Q: How does a protein grip a helical surface where acidic side chains, which are costly to take out of water, sit among aromatic and aliphatic ones? That is the problem the bacterial UPF0122 protein D7X94_01770 poses for this 91-residue minibinder.

Target: MAKDLKISYLLDFYGDMLTETQREAVDAYYNQDMSLSEIAGDRDISRQGVRDSIKRAEQQLLEMEERLGLARRFQDMQSTLAVICDCALNIQELNAQGGAVPEIDENAARILAYAQEIADRD

Starting binder: PTEEEEARKSPRARVKYRIYQLLRIAVRKRDPASAREIIDFGRISSSRKDLADALQTVIETMKATGAIATPEQREILRLLEEELRKVRARM

This is the structural model for those sequences.
Amino acid sequence: MAKDLKISYLLDFYGDMLTETQREAVDAYYNQDMSLSEIAGDRDISRQGVRDSIKRAEQQLLEMEERLGLARRFQDMQSTLAVICDCALNIQELNAQGGAVPEIDENAARILAYAQEIADRD
Amino acid sequence: PTEEEEARKSPRARVKYRIYQLLRIAVRKRDPASAREIIDFGRISSSRKDLADALQTVIETMKATGAIATPEQREILRLLEEELRKVRARM
């Protein structure tokens, strides 16, 4: 896909802060993979008007992320929780290979459950 | 889920929905390179449960609609199934 997945991602965090016109154009272009010509036809505006609207929306999305960092913080949280989950699973595997101590399994399962709960929190 | 429902949901729910939609487009366009890029992005942008759910749904849809007829679509299917197995093994 030649279109930037980062813009799709930022739209999920900041899309409500765009005008409806801008949001619809960016969504059609990045998430529905429409051409500028197809979007222009659907919206009864020039191809250049669509291009200008998308470019302004892209700039606004990037500026909001630079100031707020919400998408980056979410990615960092997911990455950290994945590592925590992996560590808990590794502890269970090592315990299974050794003495199979029930309390170790219970605590690793608890760590895994809490990390997954946070990762899946709305 | 409707577009209205997605617009009111958290960023997590929006990201999951977008991964699913982008993968469906890659299947329709017979574009395994795009499917690979979307999978890679999903690993860093969503929880394992959400990525697994999106992958499973696309796989089921491909099989149900017969979108496995071309070599490109079969390659996409292999990529999705391999990633789903990897993700589930770490859950």
């Amino acid at each position: 896909m030649a279109k930037d997945l980062k813009i799709s991602y930022l739209l999920d965090f900041y899309g409500d802060m765009l005008t409806e016109t801008q949001r619809e154009a960016v969504d059609a272009y990045y998430n529905q993979d429409m051409s500028l010509s197809e979007i222009a036809g659907d919206r009864d505006i020039s191809r250049q008007g669509v291009r200008d609207s998308i470019k302004r929306a892209e700039q606004q999305l990037l500026e909001m992320e630079e100031r707020l960092g919400l998408a980056r913080r979410f990615q960092d949280m997911q990455s950290t929780l994945a590592v925590i989950c992996d560590c808990a699973l590794n502890i269970q595997e090592l315990n299974a290979q050794g003495g199979a101590v029930p309390e170790i399994d219970e605590n690793a399962a608890r760590i895994l459950a809490y990390a997954q709960e946070i990762a899946d929190r709305d | 889920p409707t577009e209205e429902e997605e617009a009111r949901k958290s960023p997590r729910a929006r990201v999951k929905y977008r991964i699913y939609q982008l993968l469906r487009i890659a299947v329709r366009k017979r574009d395994p390179a795009s499917a690979r890029e979307i999978i890679d992005f999903g690993r860093i942008s969503s929880s394992r449960k959400d990525l697994a759910d999106a992958l499973q749904t696309v796989i089921e849809t491909m099989k149900a609609t017969g979108a496995i007829a071309t070599p490109e679509q079969r390659e996409i299917l292999r990529l999705l199934e391999e990633e789903l197995r990897k993700v589930r093994a770490r859950m």

A: The complexes discussed here are computed models, so every structure and outcome is a prediction rather than a measurement. Each step mutates the reference, meaning the best design so far, and is compared with it.

Q: The first step changes the binder's L to N at position 22 in helix 2 and I to L at position 44 in helix 3. The old residues touch target M1 and Q75, respectively. Is binding better or worse?

A: Neither; predicted binding is about equal, so the starting design remains the reference. N22 only grazes target L5 and Y30, while L44, still aliphatic, keeps the Q75 contact.

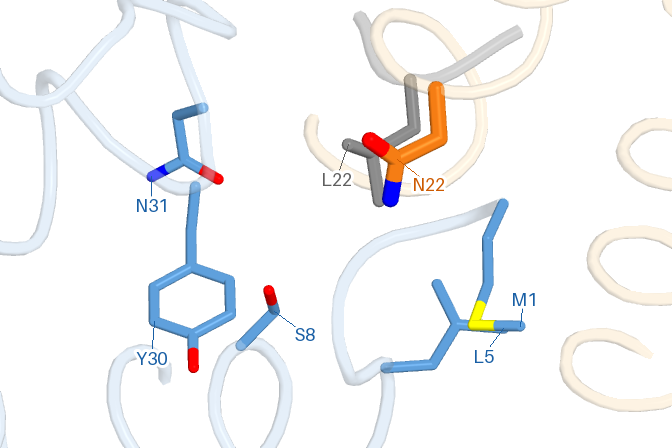
L to N at position 22 (old side chain gray, new orange), with target M1, L5, S8, Y30 and N31 in blue. Here and below, any dashes link polar atoms that lie close in one sampled model; the text follows the consensus of the predictions, so the two can differ.

Q: Binder S45, in helix 3, rests against target Y9. Should S to L at position 45 go into affinity maturation?

A: No; it is predicted to undermine binding severely. No reliable pose emerges, possibly because leucine is too bulky for the space serine occupies.

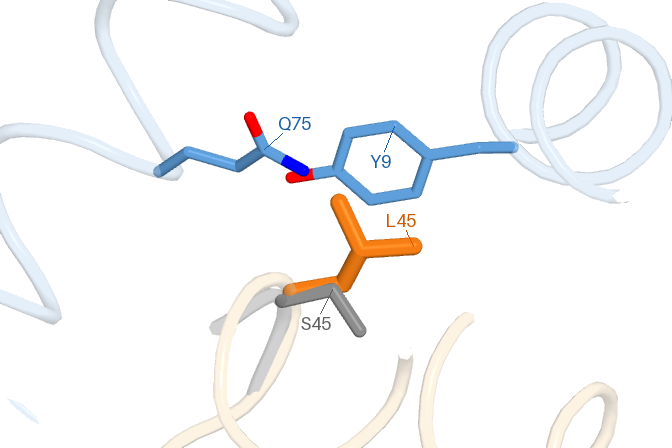
S to L at position 45, overlaid on the earlier design's pose, with target Y9 and Q75.

Q: Take S to K at position 34 in helix 3 and R to K at position 90 in helix 5. S34 touches target M1 and hydrogen-bonds to its backbone; R90 skims target D86 and L89. Is this variant stronger or weaker?

A: Stronger in the prediction, and it becomes the reference with both mutations. K34 just brushes target K3, K90 skims the same pair as before, and binder L22 loses target M1. These contacts do not explain the gain, and neither mutation can be credited alone.

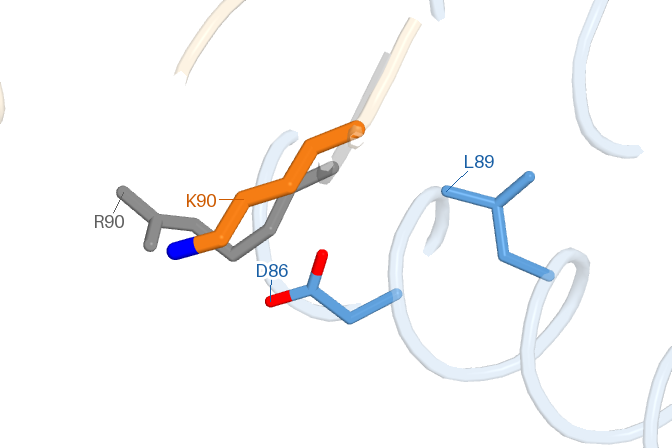
R to K at position 90, with target D86 and L89.

Q: Binder K49, in helix 4, lies against target D120. Does K to R at position 49 make the binder stick better?

A: No, modelled binding stays roughly where it is, and K49 remains. Arginine adds a salt bridge to D120, but the cost of shedding water may offset the attraction.

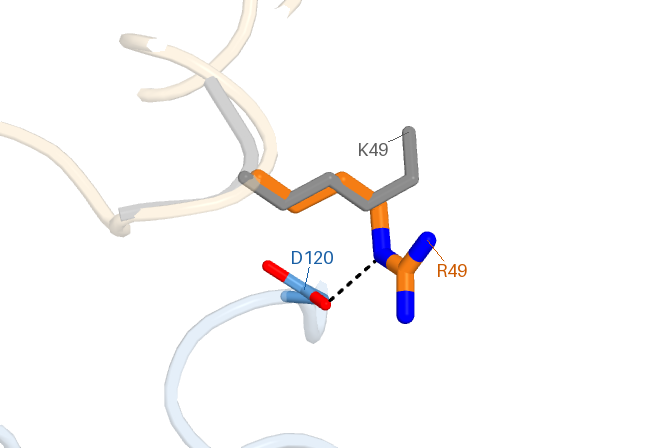
K to R at position 49, with target D120.

Q: Consider S to L at position 45 on the present reference, where serine still meets target Y9. Does the variant retain, exceed or fall short of its binding?

A: It is predicted to fall far short, so serine stays. Again there is no trustworthy pose, consistent with crowding where the two proteins come close.

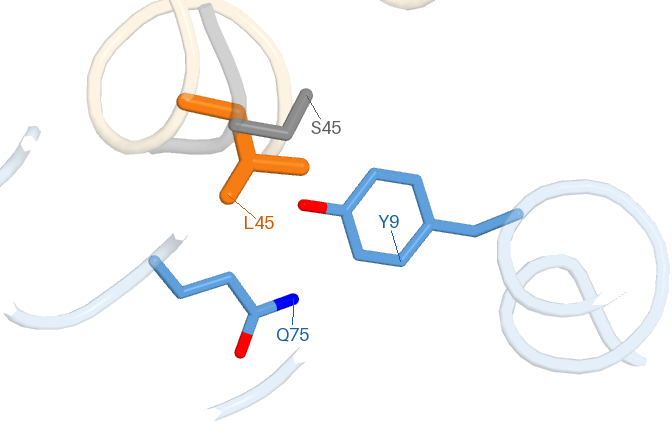
S to L at position 45, with target Y9 and Q75.

Q: Binder K90 makes only glancing contact with target D86 and L89. Tell me whether K to R at position 90 leaves binding better or worse.

A: Neither; computed binding looks about equal, and K90 stays. R90 forms a salt bridge with D86, binder K34 gains target M1, and binder S10 loses target D122. Since this reversal matters little, the earlier gain probably owes more to K34.

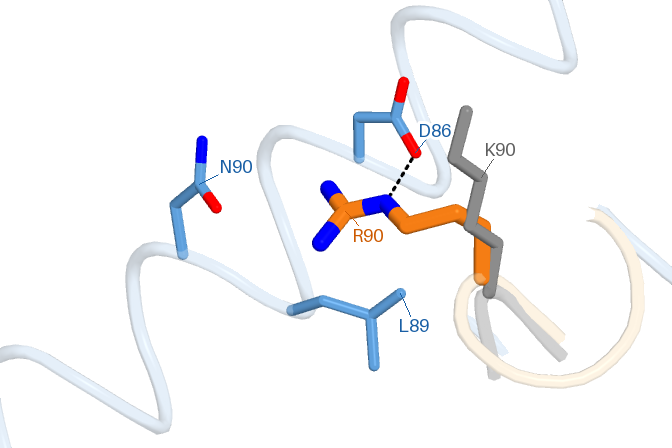
K to R at position 90, with target D86, L89 and N90.

Q: The binder's terminal M91 lightly touches target L89, L112 and Q116. Is the variant with M to W at position 91 stronger or weaker?

A: Much weaker, by prediction, and it is dropped. Tryptophan settles against Q116, which does not explain so large a loss. Its rigid rings may fit less readily than flexible methionine.

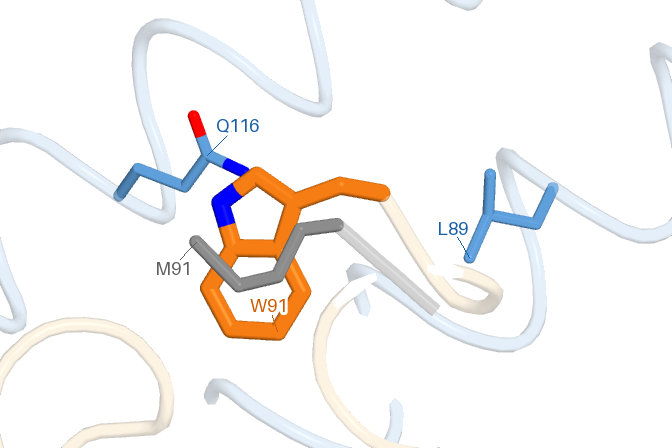
M to W at position 91, with target L89 and Q116.

Q: Binder G42, in helix 3, has no consistent target contact. Does G to Y at position 42 give a stronger or weaker binder?

A: A far stronger one in the models, and this becomes the reference. Y42 packs against target Y9. Binder F41 gains target K6 and the backbone of binder S45 hydrogen-bonds to Y9, though binder I44 loses target Q75. The ring likely fills vacant space, and replacing glycine may also steady the helix.

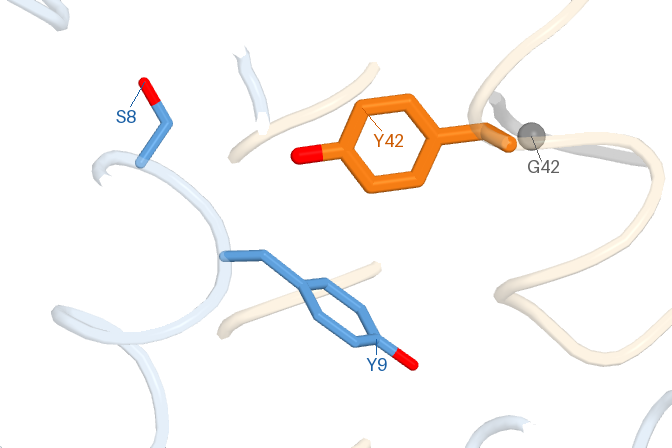
G to Y at position 42, with target S8 and Y9.

Q: In binder helix 4, K49 touches target D120 and T61 has no regular partner. Do K to R at position 49 and T to D at position 61 improve the grip?

A: No, expected binding hardly moves, and neither is kept. R49 again forms a salt bridge with D120 without evident benefit, and D61 finds no steady contact.

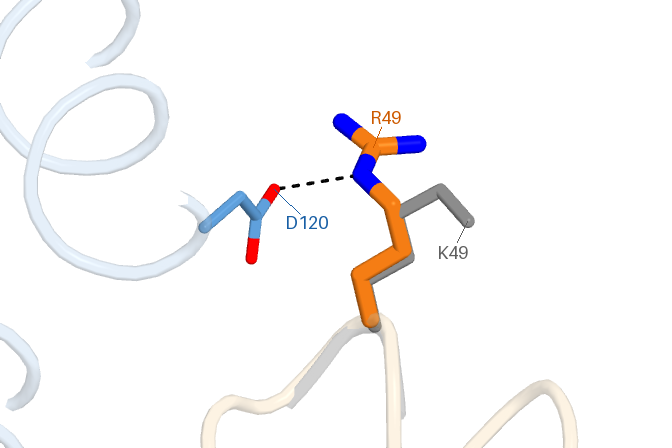
K to R at position 49, with target D120.

Q: Next come S to N at position 10, in a loop, and F to K at position 41, in helix 3. S10 grazes target D122; F41 nestles against target L5, K6 and Y9. Is the reference's binding retained, exceeded or missed?

A: Missed by a wide margin in the prediction, with no dependable pose, so both are discarded. Putting a charge into a largely nonpolar contact is the likelier cause, but this step cannot separate the mutations.

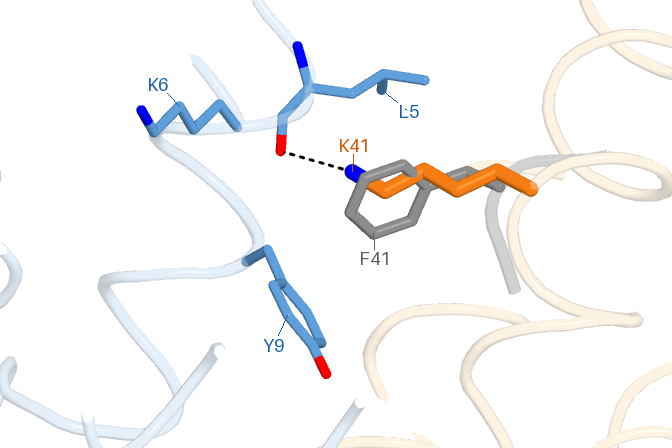
F to K at position 41, with target L5, K6 and Y9.

Q: Binder A7, in helix 1, has no lasting target contact, while Y42 meets target Y9. Do A to L at position 7 and Y to F at position 42 leave binding better or worse?

A: Worse, as modelled, and the reference stands. F42 still meets Y9 and L7 gains no partner. The tyrosine hydroxyl may help, or leucine may disturb helix 1; the contacts do not decide it.

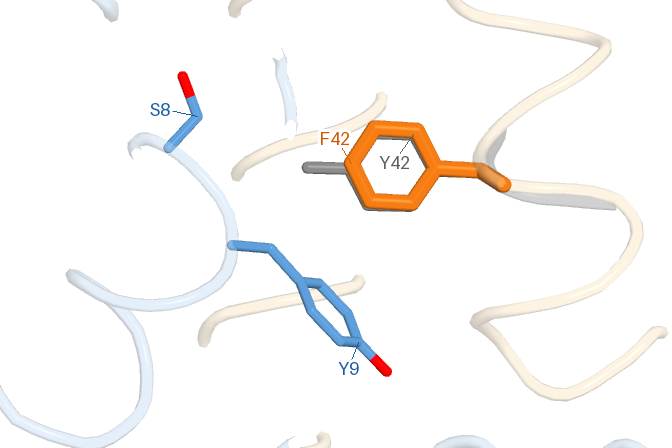
Y to F at position 42, with target S8 and Y9.

Q: Should Y to M at position 20 and K to R at position 29, both in helix 2, go forward? Y20 has no stable target contact. K29 lies against target D33, with a salt bridge and a hydrogen bond to its backbone.

A: They are optional; predicted binding seems unaffected, and the reference is unchanged. R29 loses the packing but keeps both polar links, and binder Q21 gains target N31. Either positive side chain appears to serve.

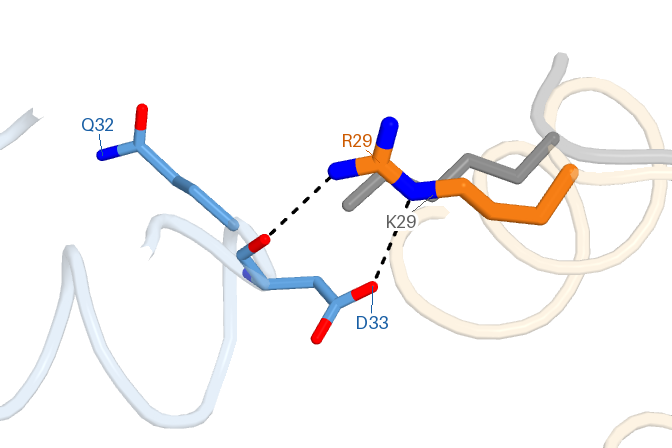
K to R at position 29, with target Q32 and D33.

Q: Binder R18, in helix 2, touches target D12 and N31 and forms salt bridges with D12 and D27. Is the variant with R to Q at position 18 stronger or weaker?

A: Far weaker in the computation, so R18 stays. Glutamine touches target S8 and D12 and hydrogen-bonds to N31 and the S8 backbone, but both salt bridges vanish, and binder E37 loses target L5. Neutral hydrogen bonds apparently cannot replace a charge between two aspartates.

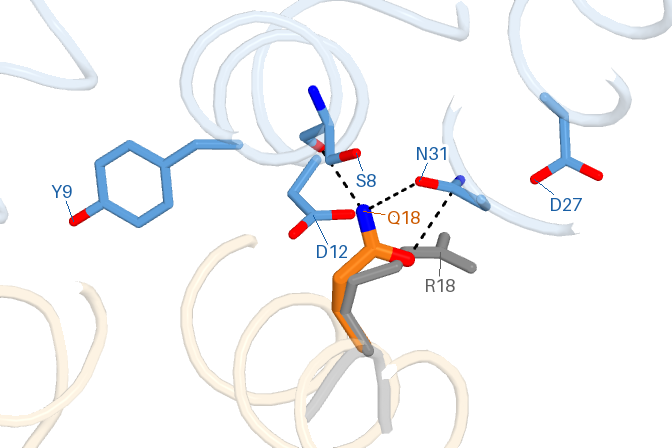
R to Q at position 18, with target S8, Y9, D12, D27 and N31.

Q: Binder F41 spans target L5, K6 and Y9. Does F to V at position 41 make the binder hold tighter?

A: No, it worsens predicted binding, and F41 remains. Valine reaches only L5, suggesting that the site needs the ring's size as well as its nonpolar character.

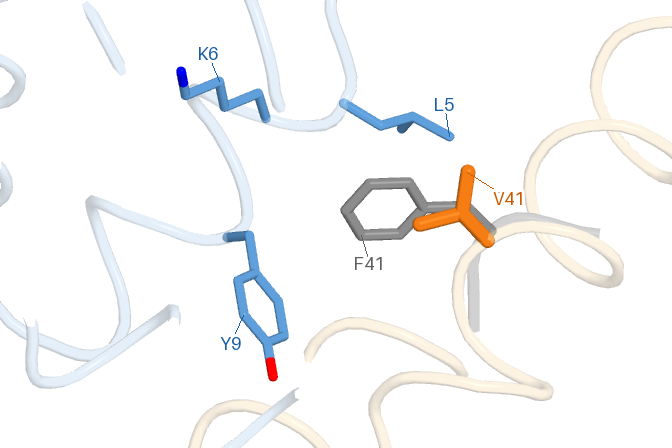
F to V at position 41, with target L5, K6 and Y9.

Q: With Y42 in place, binder K90 still only brushes target D86 and L89. Does K to R at position 90 now retain, exceed or fall short of the reference's binding?

A: It is expected to retain it, and lysine stays. Arginine packs against D86, forms a salt bridge with it and hydrogen-bonds to target N90. Such links near the binder's end may be too exposed to add much.

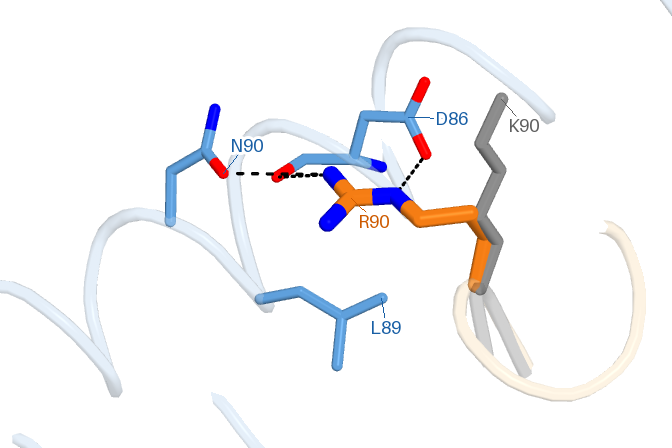
K to R at position 90, with target D86, L89 and N90.

Q: Binder R14, in helix 2, rests on target D12, hydrogen-bonds to its backbone and forms a salt bridge with target D16. Is binding better or worse after R to M at position 14?

A: Neither; it is modelled as about equal, and R14 stays. Methionine still rests on D12, though both polar links go and binder V15 loses D12. The D16 salt bridge therefore looks dispensable.

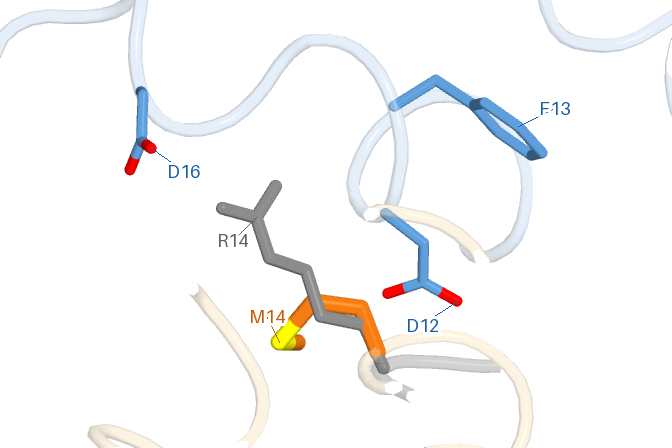
R to M at position 14, with target D12, F13 and D16.

Q: Should R to Y at position 14, replacing that same partner of target D12 and D16, enter affinity maturation?

A: No; the prediction is that it undermines binding. Tyrosine also touches D12. Since methionine loses the charge harmlessly, shape is the likelier problem: a flexible chain may fit where a rigid ring struggles.

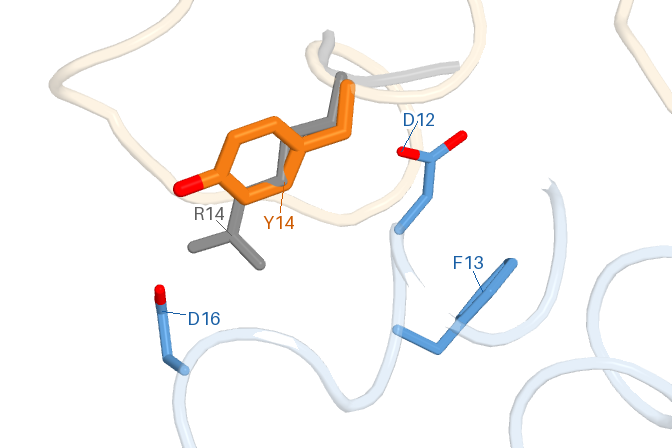
R to Y at position 14, with target D12, F13 and D16.

Q: Take E to Q at position 3 in helix 1 and R to Y at position 48 in helix 4. E3 has no steady target partner; R48 touches target A82 and forms a salt bridge with D86. Stronger or weaker?

A: Weaker, by prediction, so neither is adopted. Q3 gains no partner. Y48 meets target A82 and C85 and hydrogen-bonds to the A82 backbone. Losing the salt bridge plausibly outweighs this, although the mutations are not tested separately.

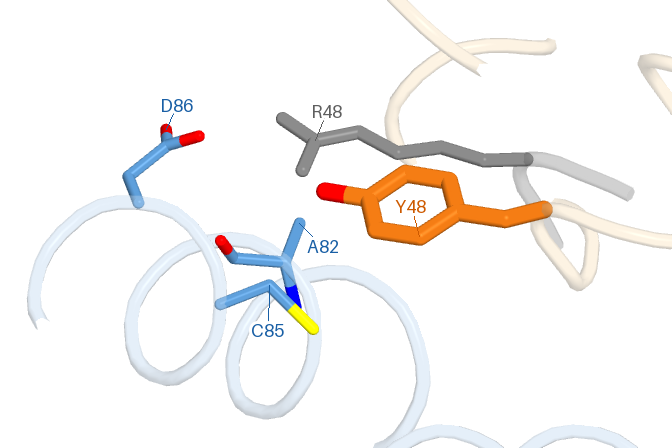
R to Y at position 48, with target A82, C85 and D86.

Q: Binder R12, in helix 2, lies against target F74 and D120, hydrogen-bonds to the D120 backbone and forms salt bridges with D120 and D122. Does R to E at position 12 make it stick better?

A: No, computed binding gets worse, and R12 stays. Glutamate touches F74 and D122 without those polar links, and binder M91 loses its backbone hydrogen bond to target Q116. The target's acidic tail probably repels the new negative charge.

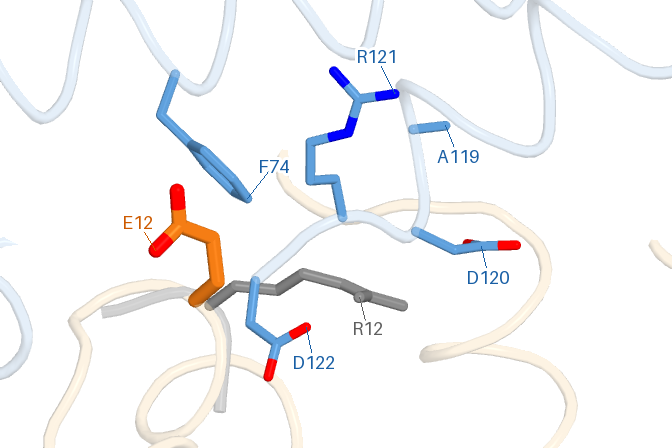
R to E at position 12, with target F74, A119, D120, R121 and D122.

Q: Which design comes out best overall?

A: The one carrying S to K at position 34, G to Y at position 42 and R to K at position 90. It is predicted to bind far better than the start, with a confidently modelled interface.

Its sequence: PTEEEEARKSPRARVKYRIYQLLRIAVRKRDPAKAREIIDFYRISSSRKDLADALQTVIETMKATGAIATPEQREILRLLEEELRKVRAKM

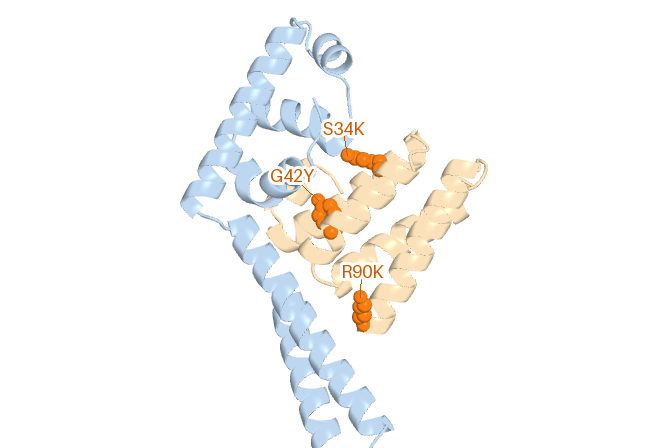
The whole final complex, target pale blue and binder pale orange, with side chains that differ from the start as orange spheres.

Q: What does this target want from a binder?

A: The predictions favor aromatic packing around target Y9, supported by positive charges facing particular aspartates. On the binder, that means a large nonpolar ring at 41, an aromatic at 42, with tyrosine the best supported, and a small residue such as serine at 45.

They also favor binder R18 between target D12 and D27, R12 beside target D120 and D122, and probably R48 facing target D86. Binder K34 seems useful for unclear reasons. Lysine and arginine do about equally well at 29, 49 and 90, and position 14 accepts arginine or methionine, so not every salt bridge counts.

The predictions argue against leucine at 45, valine and probably lysine at 41, loss of the charge at 18, an acid at 12, tyrosine at 14 and tryptophan at 91.